Mutations in a minibinder against leucyl/phenylalanyl-tRNA--protein transferase

The target is leucyl/phenylalanyl-tRNA--protein transferase: MTAYLLHDELIFPHPEYADPDGLLAIGGDLSPDRLILAYKSGIFPWYNHKPILWWSPSKRPLIFPRLFKMSRSLYQTLKKDIYRVSFDKDFVTVIKGCATAPRKDSTGTWITEEMIEAYTLLHKLGFAHSVEVWFNDKIVGGLYGISIGRAFFGESMFTLMKDASKVAISCLVEHLILNNFYFIDCQITNKHLIRLGAYEIPRSVFLILLKEAVQKETLTNKWDRDFEFTSKTAKFLKEKLIPR

The starting binder is: MRRREGRTKVLEITVPYEGKRVRVIIYHLIEDDEDYIDFDFYINGEHREVVSYNPNKDKTRVYPASEYR

Predicted structure:
């Protein structure tokens, strides 16, 4: 088993050559062109310190937007209009929140200063987006990810108040349904993603879906939405989600 | 023979992949109180197989298209 050493050329080995843990390649850089190529190819960077490690796990946790699982308690939280939500108002606060907020797992420890800079540049270019959850004019949770064609790659989320990250993903799901996105790729599974409706999909099936998704036009403009009343999102999702 | 009743279409795509025309129709269903997602694959227009996932069992089952006729 030998991970591929990246060179100057902007290429990746085919994801099927990843080792059993999903490690595919080592090195390279976090330039916008390389990151975009990676995501289009079903590959993502995930590392604590250099060298950069590039992954394509054999199973991918995908949320299909219409199969998002809205629990009864989340529905009630959305109906109460506790939080305001926005898109793309403060990407930097969201990604830094993901990097530093307390966690039970260690999902956010891979978000280094280098990663923050790289993904902030992708945000300026229209490929990375943030969801901000507000309480009393303060960001108390959110998520960020990559949008290419009709694929969304959910990078990380954080919460400082009850349900804030779940509220963020609920509003994201509404947006993705309205814009005919195929899936949210969550990269690495965990129990929270399964509870939110993710299915662990074999990489070969994921790559087929991905190939079609990334051929579609990317929405590179800012996603300039405000959700003053999450109860409207609750109503939308109650109507549009497939019952599970 | 498996019945297709009770399946809800989630997504359908057609894409050239590895020299073939691949059509994938994704369905959701509840069967015997279990939550499944099905992938119906058509290769060059021919219905070849259904891949069915049950997330609660972390299991994949592959059914030939003939079981759905």
């Amino acid at each position: 088993m030998t991970a591929y050493l990246l060179h100057d050329e902007l290429i990746f080995p085919h994801p099927e050559y990843a080792d059993p843990d999903g490690l595919l390649a080592i090195g390279g850089d976090l330039s916008p062109d390389r990151l975009i190529l990676a995501y289009k190819s079903g590959i993502f960077p995930w590392y604590n310190h250099k060298p950069i490690l590039w992954w394509s796990p054999s199973k991918r946790p995908l949320i299909f937007p219409r199969l998002f699982k809205m629990s009864r308690s989340l529905y009630q939280t959305l109906k109460k209009d506790i939080y305001r939500v926005s898109f793309d108002k403060d990407f930097v606060t969201v990604i830094k929140g993901c990097a530093t907020a307390p966690r039970k797992d260690s999902t956010g420890t891979w978000i280094t200063e280098e990663m923050i800079e790289a993904y902030t540049l992708l945000h300026k270019l229209g490929f990375a987006h943030s969801v901000e959850v507000w309480f009393n004019d303060k960001i108390v949770g959110g998520l960020y990810g990559i949008s290419i064609g009709r694929a969304f790659f959910g990078e990380s989320m954080f919460t400082l108040m009850k349900d804030a990250s779940k509220v963020a993903i609920s509003c994201l799901v509404e947006h993705l349904i309205l814009n005919n996105f195929y899936f949210i790729d969550c990269q690495i599974t965990n129990k929270h993603l399964i509870r939110l409706g993710a299915y662990e999909i074999p990489r070969s099936v994921f790559l087929i879906l991905l190939k079609e998704a990334v051929q579609k036009e990317t929405l590179t403009n800012k996603w300039d939405r405000d959700f003053e009343f999450t109860s409207k999102t609750a109503k939308f999702l109650k109507e549009k989600l497939i019952p599970r | 023979m498996r019945r297709r009743e009770g399946r809800t279409k989630v997504l359908e795509i057609t894409v050239p992949y590895e020299g073939k025309r691949v059509r994938v129709i994704i369905y959701h269903l509840i069967e015997d109180d279990e939550d499944y997602i099905d992938f119906d694959f058509y290769i060059n227009g021919e219905h070849r197989e259904v891949v069915s996932y049950n997330p609660n069992k972390d299991k994949t089952r592959v059914y030939p298209a003939s079981e759905y006729r």

All structures here are computed rather than measured, and every effect on binding is a prediction drawn from them.

Round 1 makes H28T in the binder's second strand, and predicted binding is reduced. His28 lies against the target's Leu67, Ile242 and Arg244, whereas threonine reaches only Leu67. Binder Lys9 also loses its backbone hydrogen bond to target Arg66. The shorter side chain probably cannot span these loop residues as the ring does, so the starting design stays.

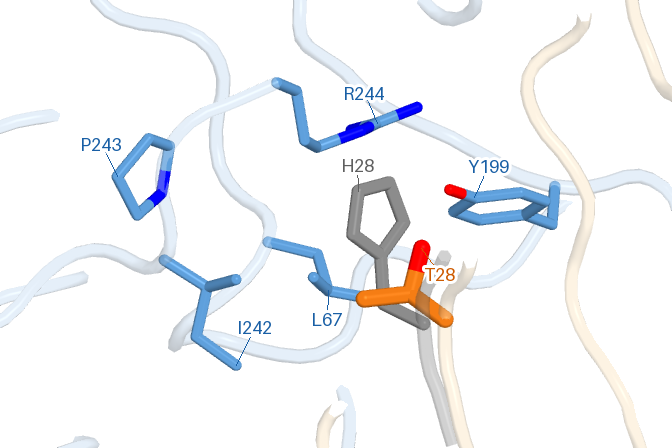
H28T beside target Leu67, Ile242 and Arg244, with the old side chain gray, the new one orange and target residues blue. Dashes in these pictures mark polar contacts in a single prediction; a bond that most other predictions lack is treated as absent in the text.

Round 2 pairs I13H, in the first strand, with H28Y, and predicted binding is greatly reduced. Binder Ile13 normally nestles among target Tyr182, Ile208, Leu209 and Glu212, but this variant cannot be placed reliably. A polar ring in that largely hydrophobic site could be responsible, as could the bulkier tyrosine at position 28.

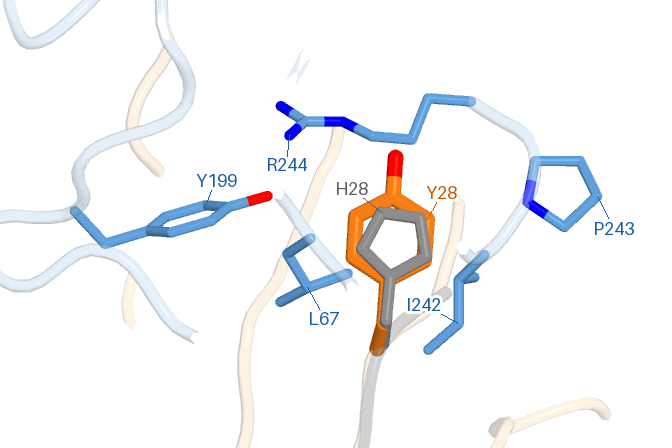
H28Y with target Leu67, Ile242 and Arg244.

In round 3, T14V with I37M underperforms in silico. Binder position 14 only grazes target Glu212 either way, and methionine at 37, in the third strand, keeps isoleucine's contacts with target Phe64 and Tyr199. The losses come along the first strand, including its backbone hydrogen bonds to target Arg66 and Lys211, and cannot be assigned to either mutation.

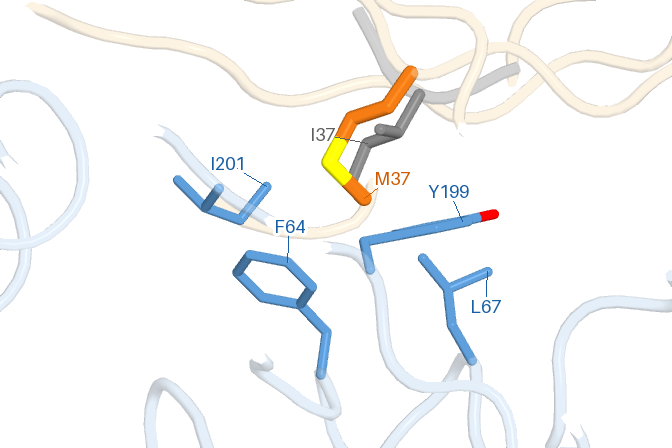
I37M near target Phe64 and Tyr199.

Round 4 combines T8Y and H28M, which are predicted to weaken binding sharply. Tyrosine in the first strand keeps contact with target Ile242 and adds Pro243, but methionine lets go of target Arg244. Binder Asp35 also loses its salt bridge to that arginine and its hydrogen bond to target Tyr199. Disturbing this polar cluster may outweigh the added packing.

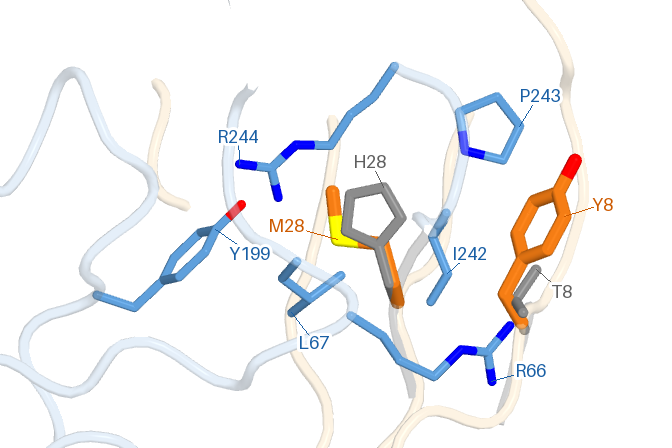
T8Y and H28M with target Leu67, Ile242, Pro243 and Arg244.

Round 5 puts T14Y and V15Y into the first strand, reducing predicted binding. Position 14 remains peripheral. Binder Val15 rests against target Lys211 and Glu212, while its replacement meets Ile208 instead, and neighbouring binder Pro16 loses its backbone hydrogen bond to Lys211. The added bulk may shift this end of the strand.

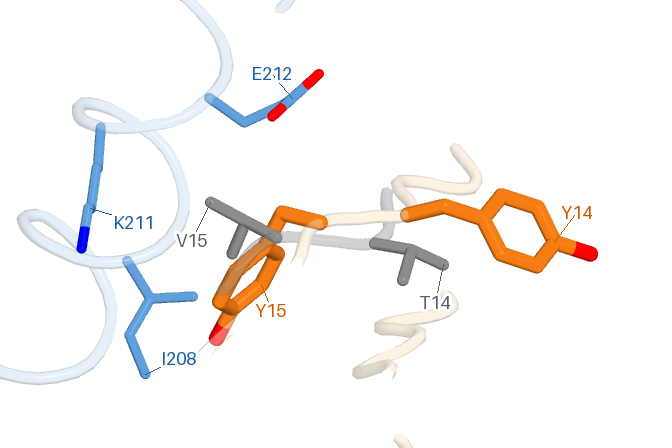
T14Y and V15Y alongside target Ile208, Lys211 and Glu212.

Round 6 tests I13Y alone, and it underperforms badly in silico. Tyrosine retains contact with target Tyr182, Leu209 and Glu212 and even hydrogen bonds to the Leu209 backbone, but it loses Ile208. The site seems to suit a compact aliphatic side chain, and an extra hydrogen bond does not compensate.

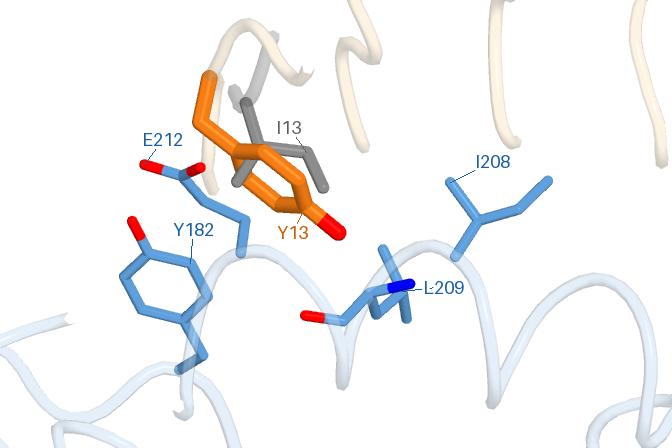
I13Y among target Tyr182, Ile208, Leu209 and Glu212.

With I37K in round 7, predicted binding is greatly reduced. The variant has no dependable placement, so its contacts are unknown. Binder Ile37 sits against the aromatic rings of target Phe64 and Tyr199, where burying a lysine's charge would probably be costly. The starting sequence is still the best design so far.

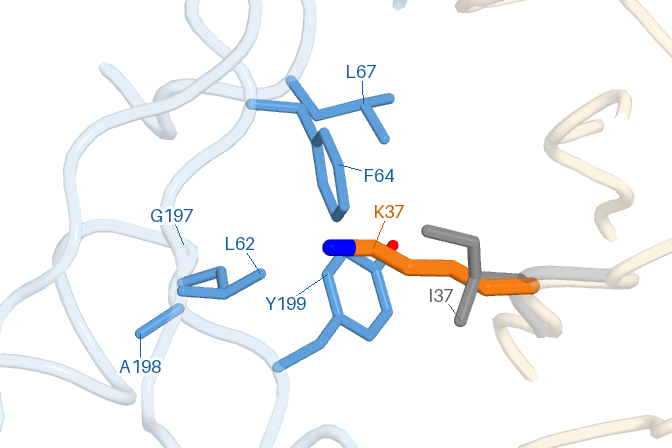
I37K laid onto the earlier design's pose, near target Phe64, Leu67 and Tyr199.

Round 8 brings I26V and D58R, and predicted binding is improved. In the fifth strand, binder Asp58 holds a negative charge close to target Glu200, and arginine turns that repulsion into a salt bridge. In the second strand, the smaller Val26 keeps target Phe64 but gives up Leu209, which binder Val24 now touches. The charge reversal is an appealing explanation, though neither mutation is tested alone. Both are carried forward in the best design so far.

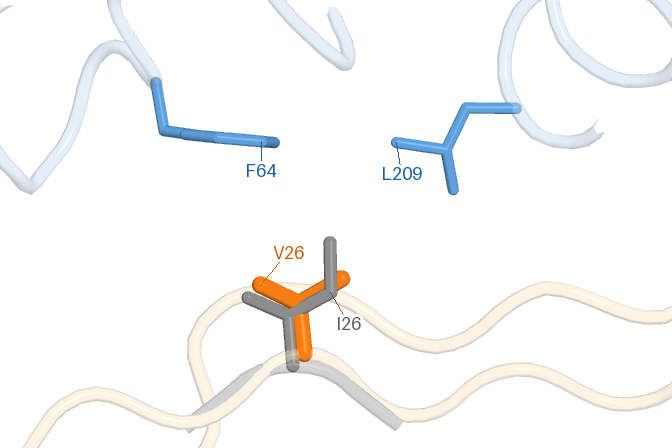
I26V with target Phe64 and Leu209.

Round 9 adds I30V and I37P, a pair predicted to weaken binding severely. No reliable complex emerges. Binder Ile30, in the second strand, only brushes target Arg244, so suspicion falls on position 37, where proline would replace the side chain facing target Phe64 and Tyr199 and remove a backbone hydrogen bond donor from a strand.

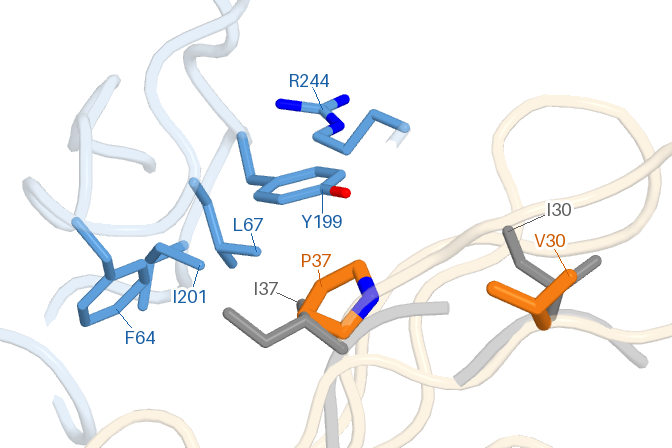
I30V and I37P near target Phe64, Tyr199 and Arg244.

In round 10, I13Q with F39V greatly reduces predicted binding, and the binder's placement is again uncertain. Glutamine brings a polar amide to the site beside target Tyr182 and Leu209, while valine removes the third-strand ring that covers target Phe64, Ile201 and Val205. Either loss of hydrophobic surface could matter.

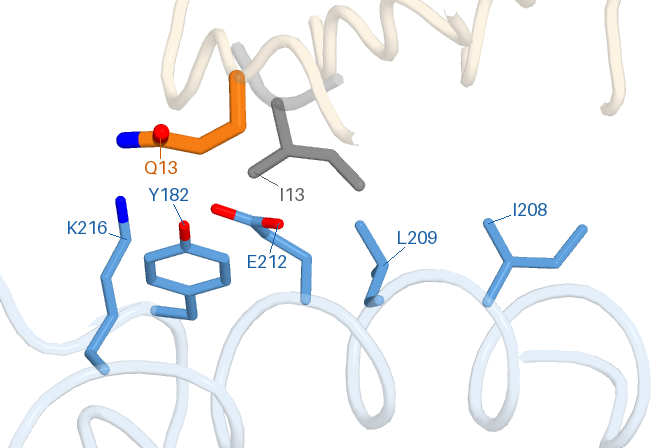
I13Q beside target Tyr182, Leu209 and Glu212.

Round 11 makes D35V in the third strand, leaving predicted binding essentially unchanged. Valine gives up aspartate's hydrogen bond to target Tyr199 and its salt bridge to Arg244, while binder Ile30 settles against that arginine. These polar links appear dispensable, perhaps because they barely repay the cost of shedding water, so their loss alone is unlikely to explain round 4. Asp35 is retained.

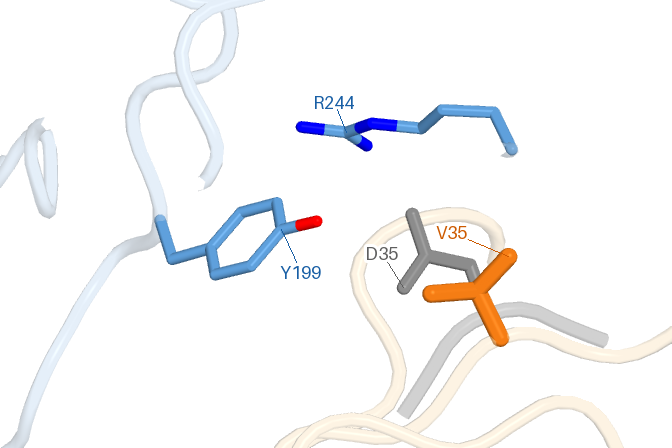
D35V with target Tyr199 and Arg244.

Round 12 tries F39I, which underperforms the best design so far in silico. Like phenylalanine, isoleucine touches target Ile201 and Val205, but it falls short of Phe64. Binder Tyr17 also parts from target Lys211. Hydrophobicity alone seems insufficient at position 39, where the ring's reach and aromatic contact probably count.

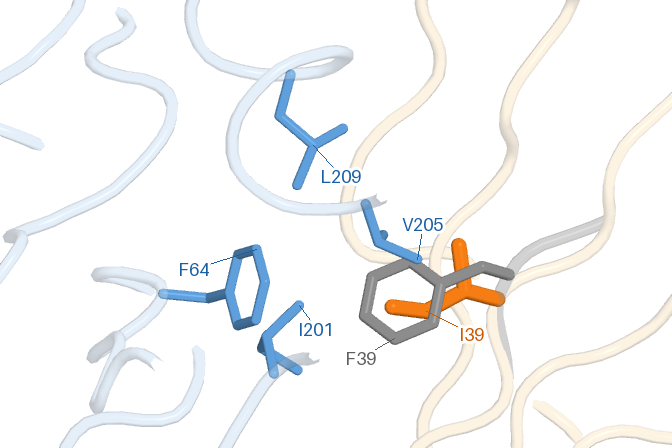
F39I near target Phe64, Ile201 and Val205.

Round 13 places L11W in the first strand, and predicted binding is strongly reduced. Tryptophan keeps leucine's contacts with target Phe64 and Tyr182 and adds Leu209. However, binder Lys9, Val10 and His28 lose their respective contacts with target Arg66, Phe64 and Ile242, suggesting that the large indole fits at its neighbours' expense.

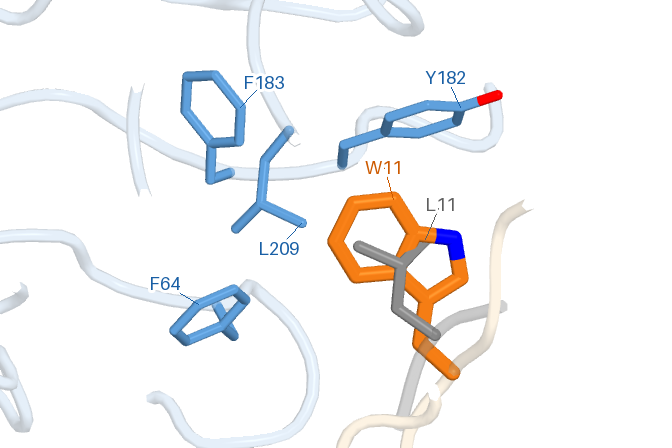
L11W among target Phe64, Tyr182 and Leu209.

The round 14 mutations, I30Q and I37V, are predicted to weaken binding. Glutamine, like isoleucine, scarcely reaches target Arg244. Valine at 37 stays against target Tyr199 but loses Phe64, and binder His28 slips off Arg244. Shortening position 37 by one carbon may be the cost, although the pairing leaves that open.

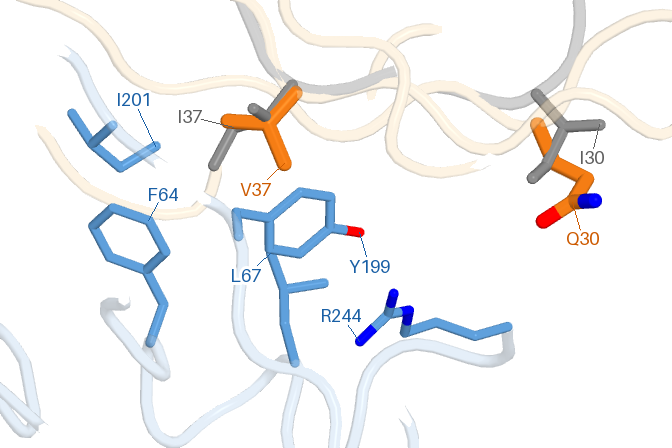
I30Q and I37V with target Phe64, Tyr199 and Arg244.

Round 15 joins I13W with I37M and underperforms by a wide margin in silico. Both side chains keep their partners, and methionine adds target Leu67. Yet binder Lys9 loses its hydrogen bond to target Arg66, and binder Val10 and Val24 lose target Phe64 and Leu209, respectively. Together with round 6, this suggests that a large ring is poorly accommodated at 13, though methionine may contribute.

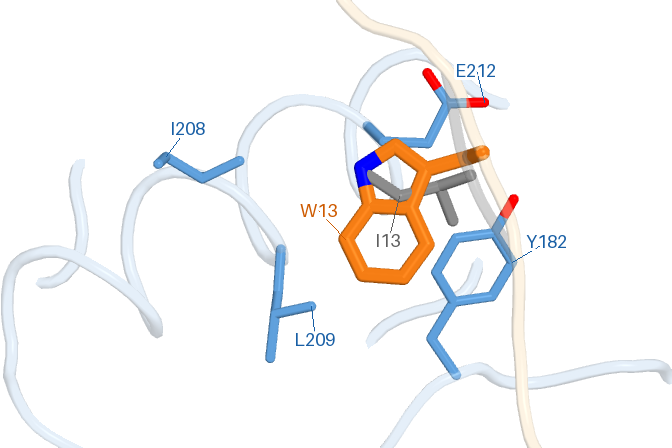
I13W beside target Tyr182, Ile208, Leu209 and Glu212.

Round 16 makes P55A in a binder loop and is predicted to strengthen binding. Alanine rests against target Tyr199 just as proline does, so the contacts do not explain the gain. Releasing proline's backbone constraint may let the loop settle more comfortably. This becomes the best design so far.

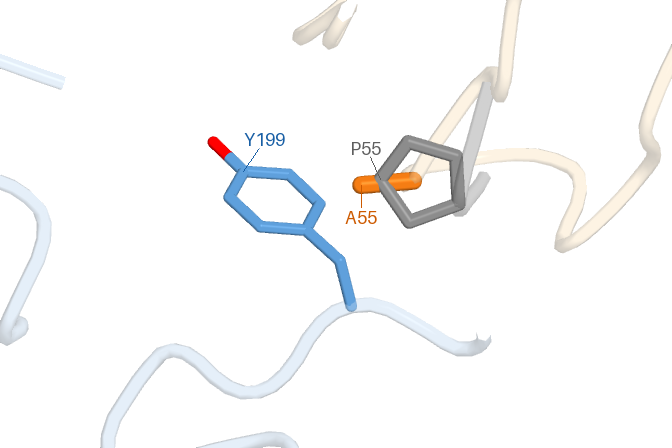
P55A next to target Tyr199.

With F41W and A55Y in round 17, predicted binding stays about level. Tryptophan in the third strand covers target Val205 and Ile208, as phenylalanine does. Tyrosine keeps target Tyr199, adds Ile194 and Gly197, and hydrogen bonds to the Ile194 backbone. Those gains may be offset by contacts lost elsewhere with target Pro202, Leu209 and Lys211. Neither mutation is kept.

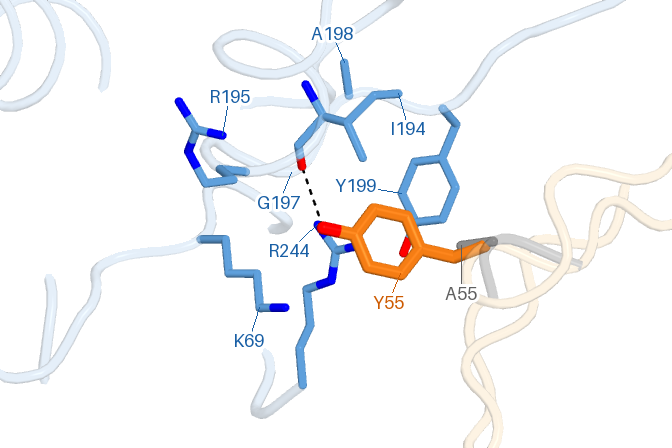
A55Y with target Ile194, Gly197 and Tyr199.

The best design overall comes from round 16, carries I26V, D58R and P55A, and far outperforms the start in silico, with a confidently modelled interface. Its sequence is: MRRREGRTKVLEITVPYEGKRVRVIVYHLIEDDEDYIDFDFYINGEHREVVSYNANKRKTRVYPASEYR

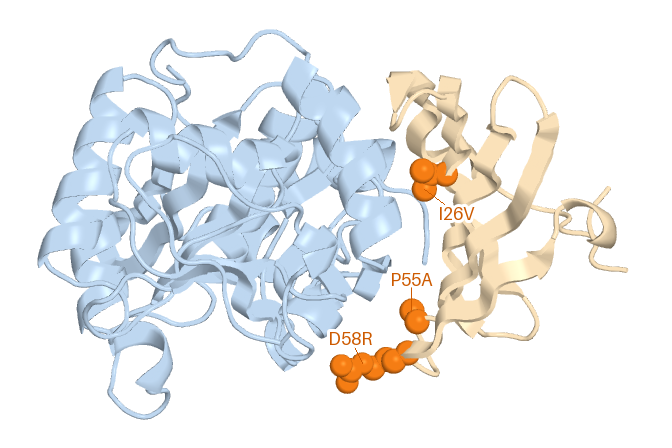
The final complex, with the target pale blue, the binder pale orange and the I26V, D58R and P55A side chains as orange spheres.

Against this target, the predictions favor binder strands that lay closely fitted hydrophobic side chains over target Phe64, Tyr182, Tyr199 and the helical face bearing Val205, Ile208 and Leu209. On the binder, that means aliphatic Leu11, Ile13 and Ile37, aromatic Phe39, and His28 reaching across target Leu67, Ile242 and Arg244. Backbone hydrogen bonds from binder Lys9 and Pro16 to target Arg66 and Lys211 appear worth preserving, since many weaker variants lose at least one.

The predictions also favor alanine over proline at binder position 55, and arginine at 58 opposite target Glu200, tested only alongside valine at 26. Position 35 tolerates losing its charge. They disfavor large rings at 11 and 13, lysine at 37, and smaller side chains at 28 and 39. With less certainty, because the mutations come in pairs, they also argue against polar residues at 13 and proline or valine at 37.